Biochemist: The target is the ABC transporter substrate-binding protein from Actinomycetes, and the binder is a designed miniprotein.
Target sequence: MPLPKPIERTGALAAALGADLKSAKVTAAKARFDKASETLRAAAKARPGLKVLAASASPDLFYASSPNKNTDLIYFKELGVELIVPEKPSQDGYFEELSWENAGKYKADVIMLDTRTQALQPKDLGSKPSWKDLPAVKAGQVVAWQPEPRFSYEGCAPIIESLAQTIQSAKKTG
Starting binder sequence: GLEKRKRVAKLIMKEYKVFPKHGLSYETIFLYVLKQLVESGMSKKKARKIVKENAKEVRKRVKNPDNKLELDNLLEIIDDYL

Structure prediction before any mutation:
Amino acid sequence: MPLPKPIERTGALAAALGADLKSAKVTAAKARFDKASETLRAAAKARPGLKVLAASASPDLFYASSPNKNTDLIYFKELGVELIVPEKPSQDGYFEELSWENAGKYKADVIMLDTRTQALQPKDLGSKPSWKDLPAVKAGQVVAWQPEPRFSYEGCAPIIESLAQTIQSAKKTG
Amino acid sequence: GLEKRKRVAKLIMKEYKVFPKHGLSYETIFLYVLKQLVESGMSKKKARKIVKENAKEVRKRVKNPDNKLELDNLLEIIDDYL
């Protein structure tokens, strides 16, 4: 399901527990989310052929995430972001495991990189043989990605804004 | 009251069945609900109390030990979350 659906479903639970979903705060957050979504749609449309990879990193593996499972990636694809689809996803379909030697298998112009604390961060990735050589990394076109987004308009709007800004300024690397 | 808590606990358990295949735990669902309560204007103290009461009600009903652990983890961290 695309990202607005889980936001609406968790919102319904919050409403059952007393949240006022028609409050000025929620209304403003939804407006920001909708504006961010349209900015991302326009950015993607303006940059045809710009390839985006959602990824995570561990000491031993580079994970190429499938855009067909995560609710945010499904939504970004719906908005027109050209997300790379891994060829050999895991059994649960979430990602393809790549050795660091093969981290360049997919030629991405932009990398959405997992910022969860269990994943390697860019400052730790400088020691990885293939990280520095990735076209997106050489171009400085790496954006923070939270694979488990907080399902709220307020929580997701900044993520969408950051991706839109990165796509707007990005250059085709090949 | 107690009857409202029982009804909402069942609603949350129904929603959990929708989310498990997307990697969401009871801990995560309740933390997202907590965030939406606070974002709607509810005080953190009140929101935490409501979430704690409902998490305990769900814990009484779940049988799977992993689900119980998810709820225990939530109750351990919730006062420092947000």
């Amino acid at each position: 399901m695309p990202l607005p659906k889980p936001i609406e479903r968790t919102g319904a639970l919050a409403a059952a527990l007393g949240a006022d979903l028609k409050s000025a705060k929620v209304t403003a957050a939804k407006a920001r989310f909708d504006k961010a979504s349209e900015t991302l749609r326009a950015a993607a449309k303006a940059r045809p052929g710009l390839k985006v990879l959602a990824a995570s990193a561990s000491p031993d593996l580079f994970y190429a995430s499938s855009p067909n499972k995560n609710t945010d990636l499904i939504y970004f694809k719906e908005l027109g972001v050209e997300l790379i689809v891994p060829e050999k996803p895991s059994q649960d379909g979430y990602f393809e495991e790549l050795s660091w030697e093969n981290a360049g298998k997919y030629k991405a112009d932009v990398i959405m990189l997992d910022t969860r604390t269990q994943a390697l961060q860019p400052k730790d990735l400088g020691s990885k043989p293939s990280w520095k050589d990735l076209p997106a990394v050489k171009a400085g076109q790496v954006v923070a990605w939270q694979p488990e987004p907080r399902f709220s308009y307020e929580g997701c709007a900044p993520i969408i804004e950051s991706l839109a800004q990165t796509i707007q300024s990005a250059k085709k690397t090949g | 009251g107690l009857e409202k808590r029982k009804r909402v606990a069942k609603l949350i358990m129904k929603e959990y069945k929708v989310f498990p295949k997307h990697g969401l735990s009871y801990e995560t669902i309740f933390l997202y609900v907590l965030k939406q309560l606070v974002e709607s204007g509810m005080s953190k103290k009140k929101a935490r109390k409501i979430v704690k009461e409902n998490a305990k009600e769900v814990r009484k009903r779940v049988k799977n030990p992993d689900n119980k652990l998810e709820l225990d983890n939530l109750l351990e961290i919730i006062d420092d979350y947000l």
Everything we discuss is computed, the modelled complexes and the rankings alike; nothing here has been measured. The first variant combines Gly23Leu/Ile29Thr/Leu37Phe. How does it compare with the starting design, our first reference?

Structural biologist: It is predicted to bind far more weakly, so the reference stays. In the reference, the binder's Leu37, on helix 2, nestles against the target's Ala14, Leu17 and Ala19. Ile29, on the same helix, lies at the edge of the target's Leu13, and Gly23, in a loop, only grazes Tyr94. The variant gives no trustworthy placement on the target, so its new contacts can't be read. Phenylalanine may be too bulky for the small residues around position 37, but the three mutations came together and none can be blamed alone.

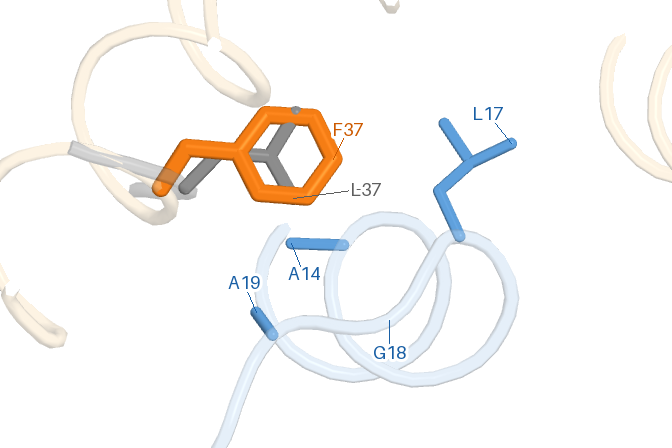
Leu37Phe in close-up, with the old side chain in gray, the new one in orange and the target's Ala14, Leu17, Gly18 and Ala19 in blue. The close-ups each come from a single predicted structure, whose polar contacts are dashed; the text goes by what most predictions agree on, which may be fewer bonds.

Biochemist: Next, from the same reference, Ile12Leu/Ile29Arg/Ser40Asp. What happens?

Structural biologist: Predicted affinity falls by a large margin, and the reference is kept. Ile12, on helix 1, sits against the target's Leu13, which Ile29 also approaches. Ser40, on helix 2, rests on the target's Ala19, and its backbone hydrogen-bonds to Ser23. Once again the model finds no dependable pose. Two of the mutations put charges beside apolar target residues, a plausible cost, though the variant can't separate them from Ile12Leu.

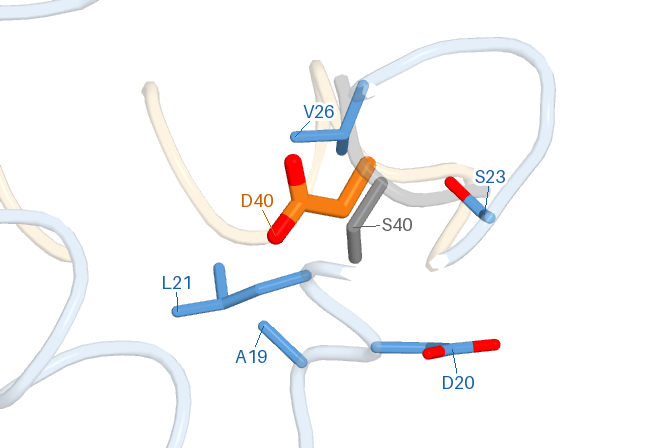
Ser40Asp in close-up, with the target's Ala19, Asp20, Leu21, Ser23 and Val26.

Biochemist: Then Glu15Arg/Leu37Met/Ser40Gln, still on the starting design?

Structural biologist: This variant also ranks far worse, and nothing is carried forward. Glu15, on helix 1, forms a salt bridge with the target's Arg9 and packs against Leu13. Arginine brings a positive charge to a positive partner, so repulsion probably contributes. Leu37 and Ser40 change too, both next to the target's Ala19, and without a reliable pose their shares stay unknown.

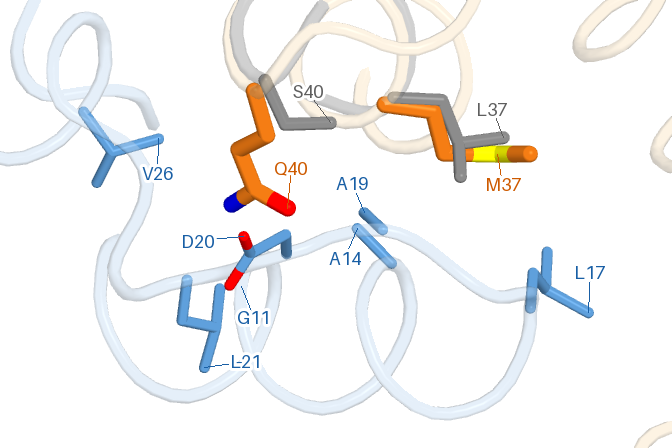
Leu37Met and Ser40Gln in close-up, with the target's Gly11, Ala14, Leu17, Ala19, Asp20, Leu21 and Val26.

Biochemist: What about a single mutation on helix 3, Lys60Ser?

Structural biologist: Predicted binding is essentially unchanged, and the reference remains as it was. Neither lysine nor serine holds a steady contact with the target at position 60, which would explain the indifference. The small differences lie elsewhere: the binder's Tyr32 now touches the target's Thr10, and its Lys35 is no longer listed as close to the like charge of Arg150.

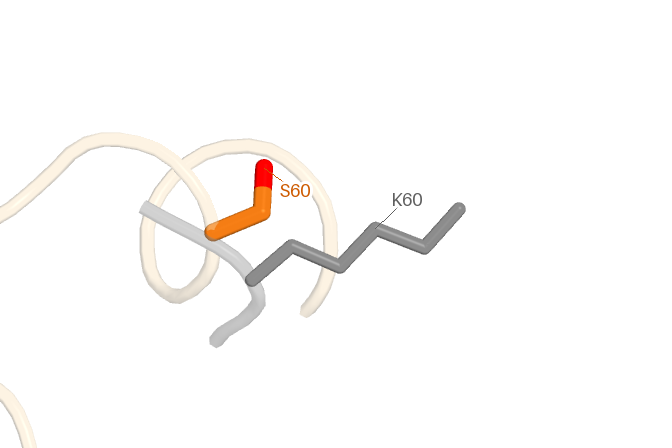
Lys60Ser in close-up, where no target residue is close enough to be drawn.

Biochemist: Leu24Trp/Glu39Arg/Gly41Gln is next. Glu39 is on helix 2, and the other two are in loops. How does this variant fare?

Structural biologist: It is predicted to impair binding severely, so the reference holds. Glu39 hydrogen-bonds to the target's Ser152 but lies near the like charge of Glu154. Arg39 turns that clash into a salt bridge, yet gives up the bond to Ser152. Trp24 still packs on Phe151, while Gln41 loses a slight touch on Lys25. The whole pose also shifts, and the binder's Gln36 loses its hydrogen bonds to Thr10 and to the backbone of Phe151. One new salt bridge probably can't repay those polar losses, whichever mutation causes the shift.

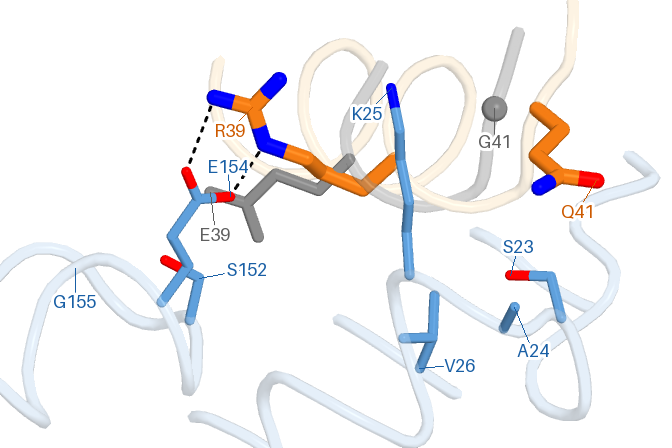
Glu39Arg and Gly41Gln in close-up, with the target's Ser23, Ala24, Lys25, Val26, Ser152, Glu154 and Gly155.

Biochemist: Now Lys35Val alone, on helix 2?

Structural biologist: It is predicted to improve binding, and it becomes the new reference. Lys35 packs on the target's Arg150 while holding a second positive charge close to it. Val35 keeps the packing without the charge. Relief from that repulsion is the likely reason, and with a single mutation the gain belongs to this position.

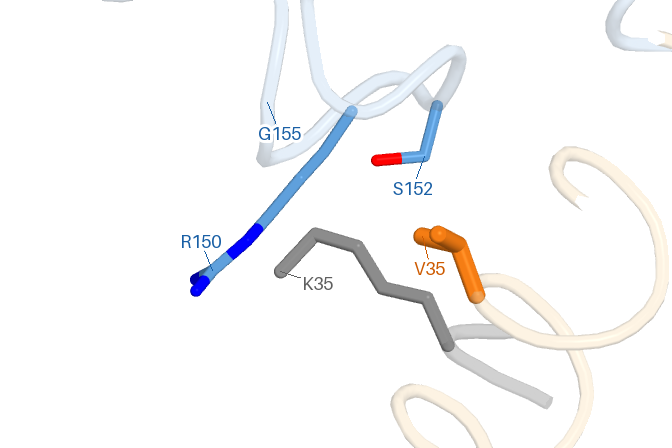
Lys35Val in close-up, with the target's Arg150, Ser152 and Gly155.

Biochemist: With Val35 in place, consider Lys4Gly/Glu15Phe/Gly23Gln/Glu39Phe.

Structural biologist: Predicted affinity drops sharply, and the Val35 design stays as the reference. Two polar anchors are replaced at once: Glu15, which pairs with the target's Arg9, and Glu39, which hydrogen-bonds to Ser152. Phenylalanine can't form a salt bridge, so losing the one at Arg9 is a reasonable suspect. Lys4 and Gly23 have only marginal contacts, with Ala16 and Tyr94. The model settles on no clear binding mode, so the four effects can't be told apart.

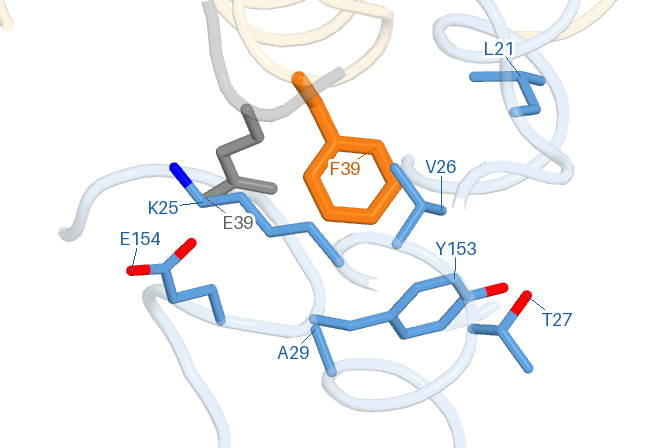
Glu39Phe in close-up, with the variant laid onto the earlier design's pose and the target's Leu21, Lys25, Val26, Thr27, Ala29, Tyr153 and Glu154.

Biochemist: And Ile12Val/Glu39Met/Tyr81Asp, on the same reference?

Structural biologist: This one ranks far worse as well, and the reference is unchanged. Here the new contacts can be read. Val12 still packs on the target's Leu13, and Met39 still lies against Glu154, but the hydrogen bond to Ser152 is gone, as expected when an apolar side chain replaces a carboxylate. Tyr81, in a loop, had a faint contact with Pro149 and Arg150, and Asp81 has none. These changes look modest beside so large a fall, so the contacts explain it only in part.

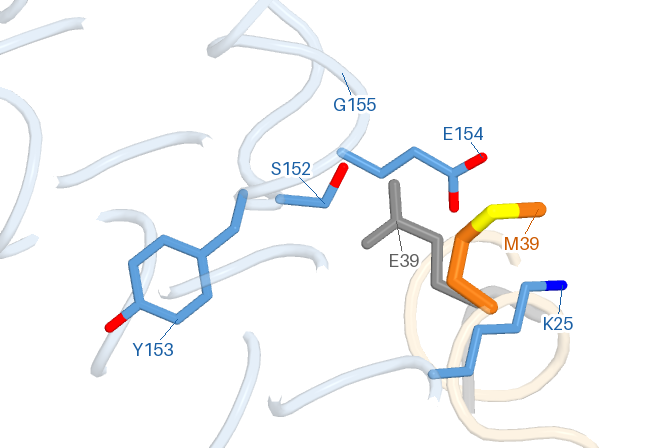
Glu39Met in close-up, with the target's Lys25, Ser152, Tyr153, Glu154 and Gly155.

Biochemist: Leu11Ala/His22Lys/Gln36Val/Glu39Asp touches both helix 1 and helix 2. What is its effect?

Structural biologist: It is predicted to bind more weakly, and the reference stays. Gln36 hydrogen-bonds to the target's Thr10 and to the backbone of Ile7; Val36 only packs, on Thr10 and Ala14. Ala11 nearly loses Leu11's hold on Leu13. Lys22 gives up His22's hydrogen bond to the backbone of Met1 and leans on Tyr94 instead. Asp39, by contrast, keeps the contacts Glu39 had. Lost polar and apolar contacts together probably account for the drop, though not in known proportions.

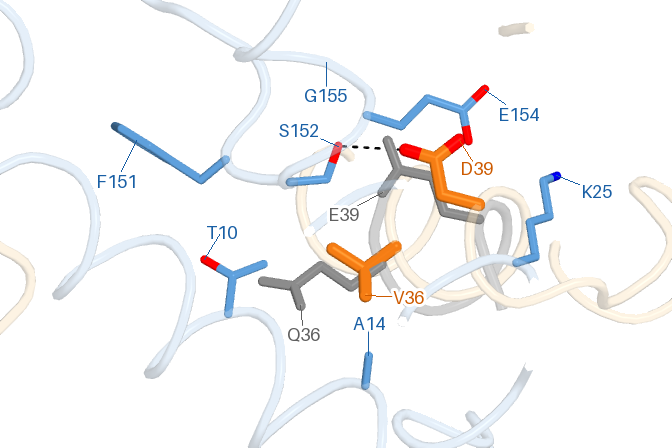
Gln36Val and Glu39Asp in close-up, with the target's Thr10, Ala14, Lys25, Phe151, Ser152, Glu154 and Gly155.

Biochemist: Ser40Ala by itself, on the Val35 reference?

Structural biologist: It ranks about level, so it isn't carried forward. Ser40 packs on the target's Ala19 in this reference, and Ala40 does the same. The hydroxyl makes no listed contact, which fits its removal costing little. The only other change is that the binder's Phe19 no longer packs on Thr10.

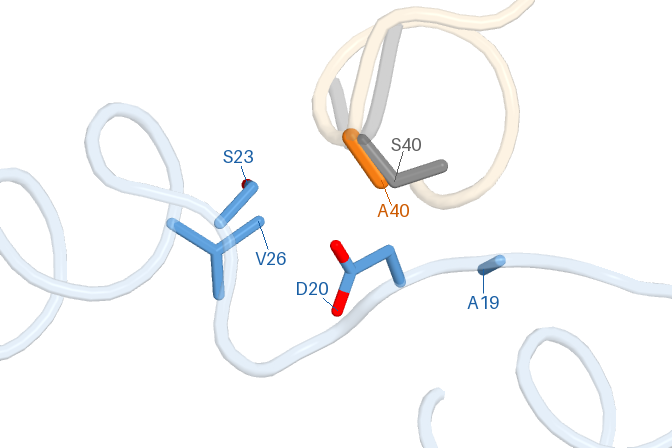
Ser40Ala in close-up, with the target's Ala19, Asp20, Ser23 and Val26.

Biochemist: Suppose Ser40Ala returns in company, as Tyr32Met/Glu39Asp/Ser40Ala, all on helix 2.

Structural biologist: This variant is predicted to bind more tightly, and all three mutations join Val35 in the new reference. Met32 keeps Tyr32's packing on the target's Thr10 and Phe151 but loses Pro6. Asp39 keeps the hydrogen bond to Ser152 and gains a salt bridge with Arg150, while its backbone now bonds to Lys25. It still sits near the like charge of Glu154. The new salt bridge may help, but Tyr32Met is never tested alone, so the credit stays shared.

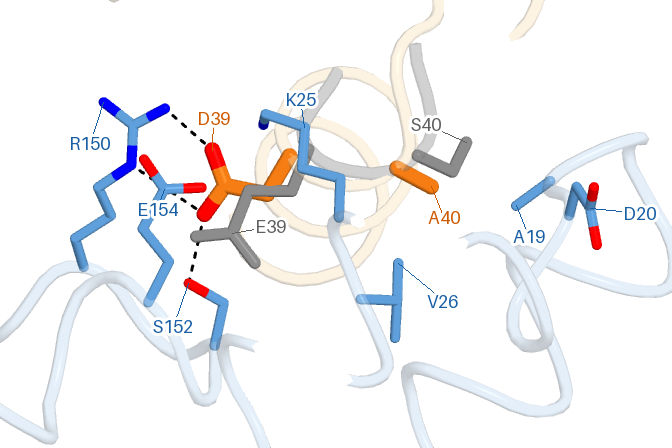
Glu39Asp and Ser40Ala in close-up, with the target's Ala19, Asp20, Lys25, Val26, Arg150, Ser152 and Glu154.

Biochemist: On this new reference, Val35Glu places a negative charge beside Arg150. What does that do?

Structural biologist: Predicted affinity falls, and Val35 is retained. Opposite charges suggest a salt bridge, but the model shows none: Glu35 merely packs on the target's Arg150, as Val35 did. A likely reading is that the carboxylate pays for losing water without gaining a strong partner. The binder's Ala40 also loses its contact with Ala19.

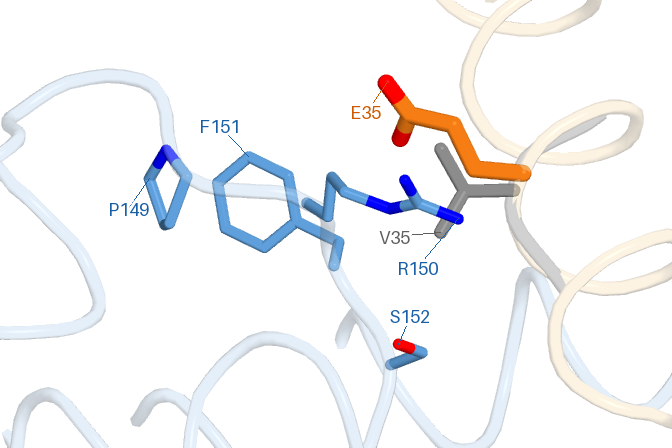
Val35Glu in close-up, with the target's Pro149, Arg150, Phe151 and Ser152.

Biochemist: Next, Val18Ile/Pro20Ser/His22Asn/Lys63Ser: three mutations on helix 1 and one in a loop.

Structural biologist: The variant ranks better, and all four mutations enter the reference. Ile18 packs on the target's Arg9 as Val18 did. Asn22 preserves His22's hydrogen bond to the backbone of Met1. Positions 20 and 63 have no steady contact before or after. Elsewhere, the binder's Met32 reaches Pro6 and its Val33 reaches Thr10, while Phe19 lets go of Met1. These shifts don't clearly explain the gain, and no single mutation can claim it.

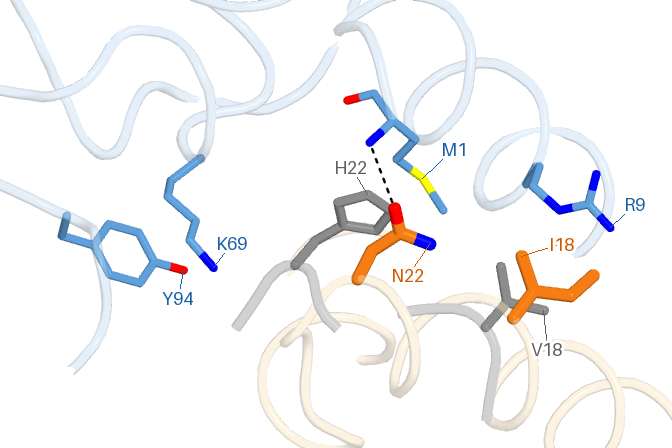
His22Asn and Val18Ile in close-up, with the target's Met1, Arg9, Lys69 and Tyr94.

Biochemist: Val35Glu comes back, now within Lys4Leu/Val35Glu/Asn54Gln/Glu76Ala. Does the new background change the picture?

Structural biologist: No, it is predicted to impair binding, and the reference stands. Glu35 now hydrogen-bonds to the backbone of the target's Phe151 as well as packing on Arg150, yet that doesn't rescue the variant. Leu4 barely meets Ala16, as Lys4 did; Gln54 still packs on Leu17; and position 76 touches nothing. Since Val35Glu also ranked worse alone, it is a likely contributor, though the other three aren't cleared.

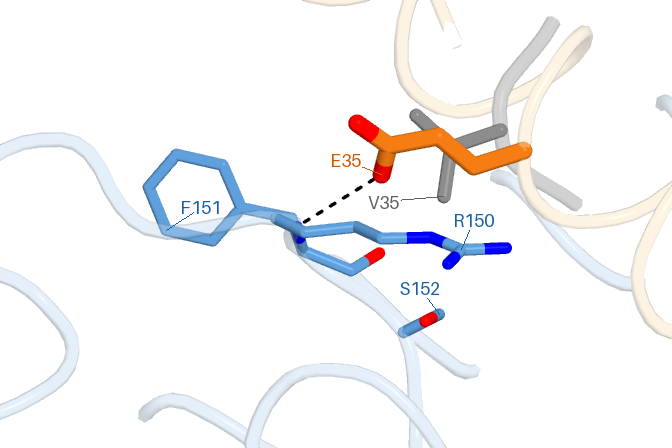
Val35Glu in close-up, with the target's Arg150, Phe151 and Ser152.

Biochemist: And Glu53Asp, on helix 3?

Structural biologist: Predicted binding stays level, and the reference is kept. Neither side chain has a steady contact with the target, and the negative charge is the same, so a flat result is unsurprising.

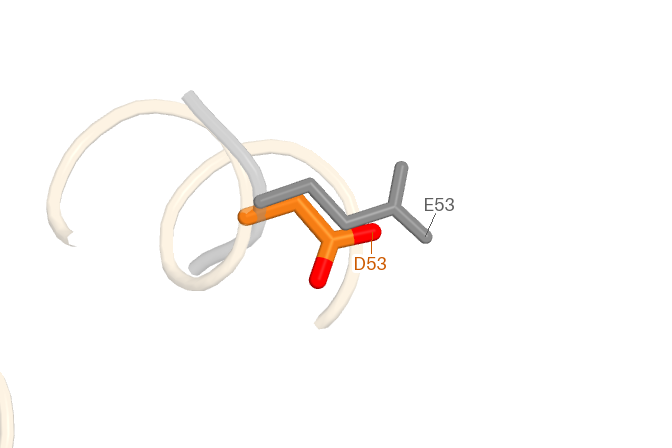
Glu53Asp in close-up, where no target residue is close enough to be drawn.

Biochemist: Which design stands as the overall best?

Structural biologist: The reference that took in Val18Ile/Pro20Ser/His22Asn/Lys63Ser, on top of Lys35Val and Tyr32Met/Glu39Asp/Ser40Ala. It ranks far better than the starting design, with a confident predicted interface.
Best design sequence: GLEKRKRVAKLIMKEYKIFSKNGLSYETIFLMVLVQLVDAGMSKKKARKIVKENAKEVRKRVSNPDNKLELDNLLEIIDDYL

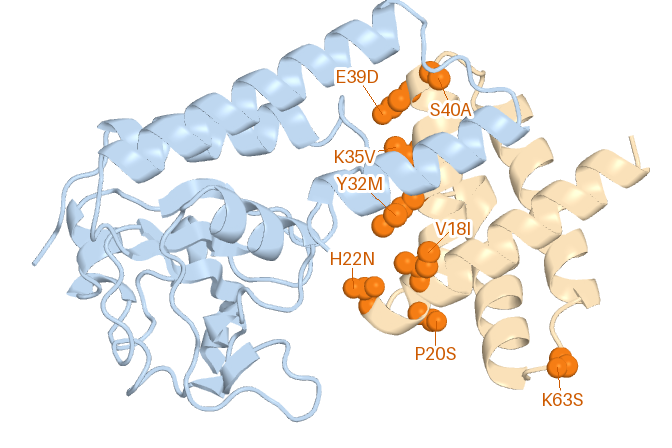
The whole final complex, with the target in pale blue, the binder in pale orange and the side chains that differ from the start as orange spheres.

Biochemist: So what does this target want from a binder?

Structural biologist: The predictions favor two helices carrying most of the interface, with helix 3 adding Ile50 and Asn54 against the target's Leu17. On helix 1, they favor apolar side chains at 8, 12, 18 and 19, a negative charge at 15 to pair with Arg9, and a side chain at 22 that can hydrogen-bond to the backbone of Met1.

On helix 2, apolar residues suit 32, 33 and 37, and glutamine suits 36, where it reaches Thr10 and the backbone of Ile7. Position 35 gives the clearest lesson: valine beats lysine there, and glutamate ranks worse both alone and in company. At 39, a short acid looks best, bonding to Ser152 and, in the best design, pairing with Arg150; arginine, phenylalanine and methionine all appear in variants that rank far worse. At 40, small is enough, since alanine matches serine.

What to avoid is a positive charge facing Arg9 or Arg150, the loss of the polar contacts at 36 and 39, and large or charged side chains near Ala19. Apart from position 35, most of these warnings come from combined mutations, so they are leanings rather than rules.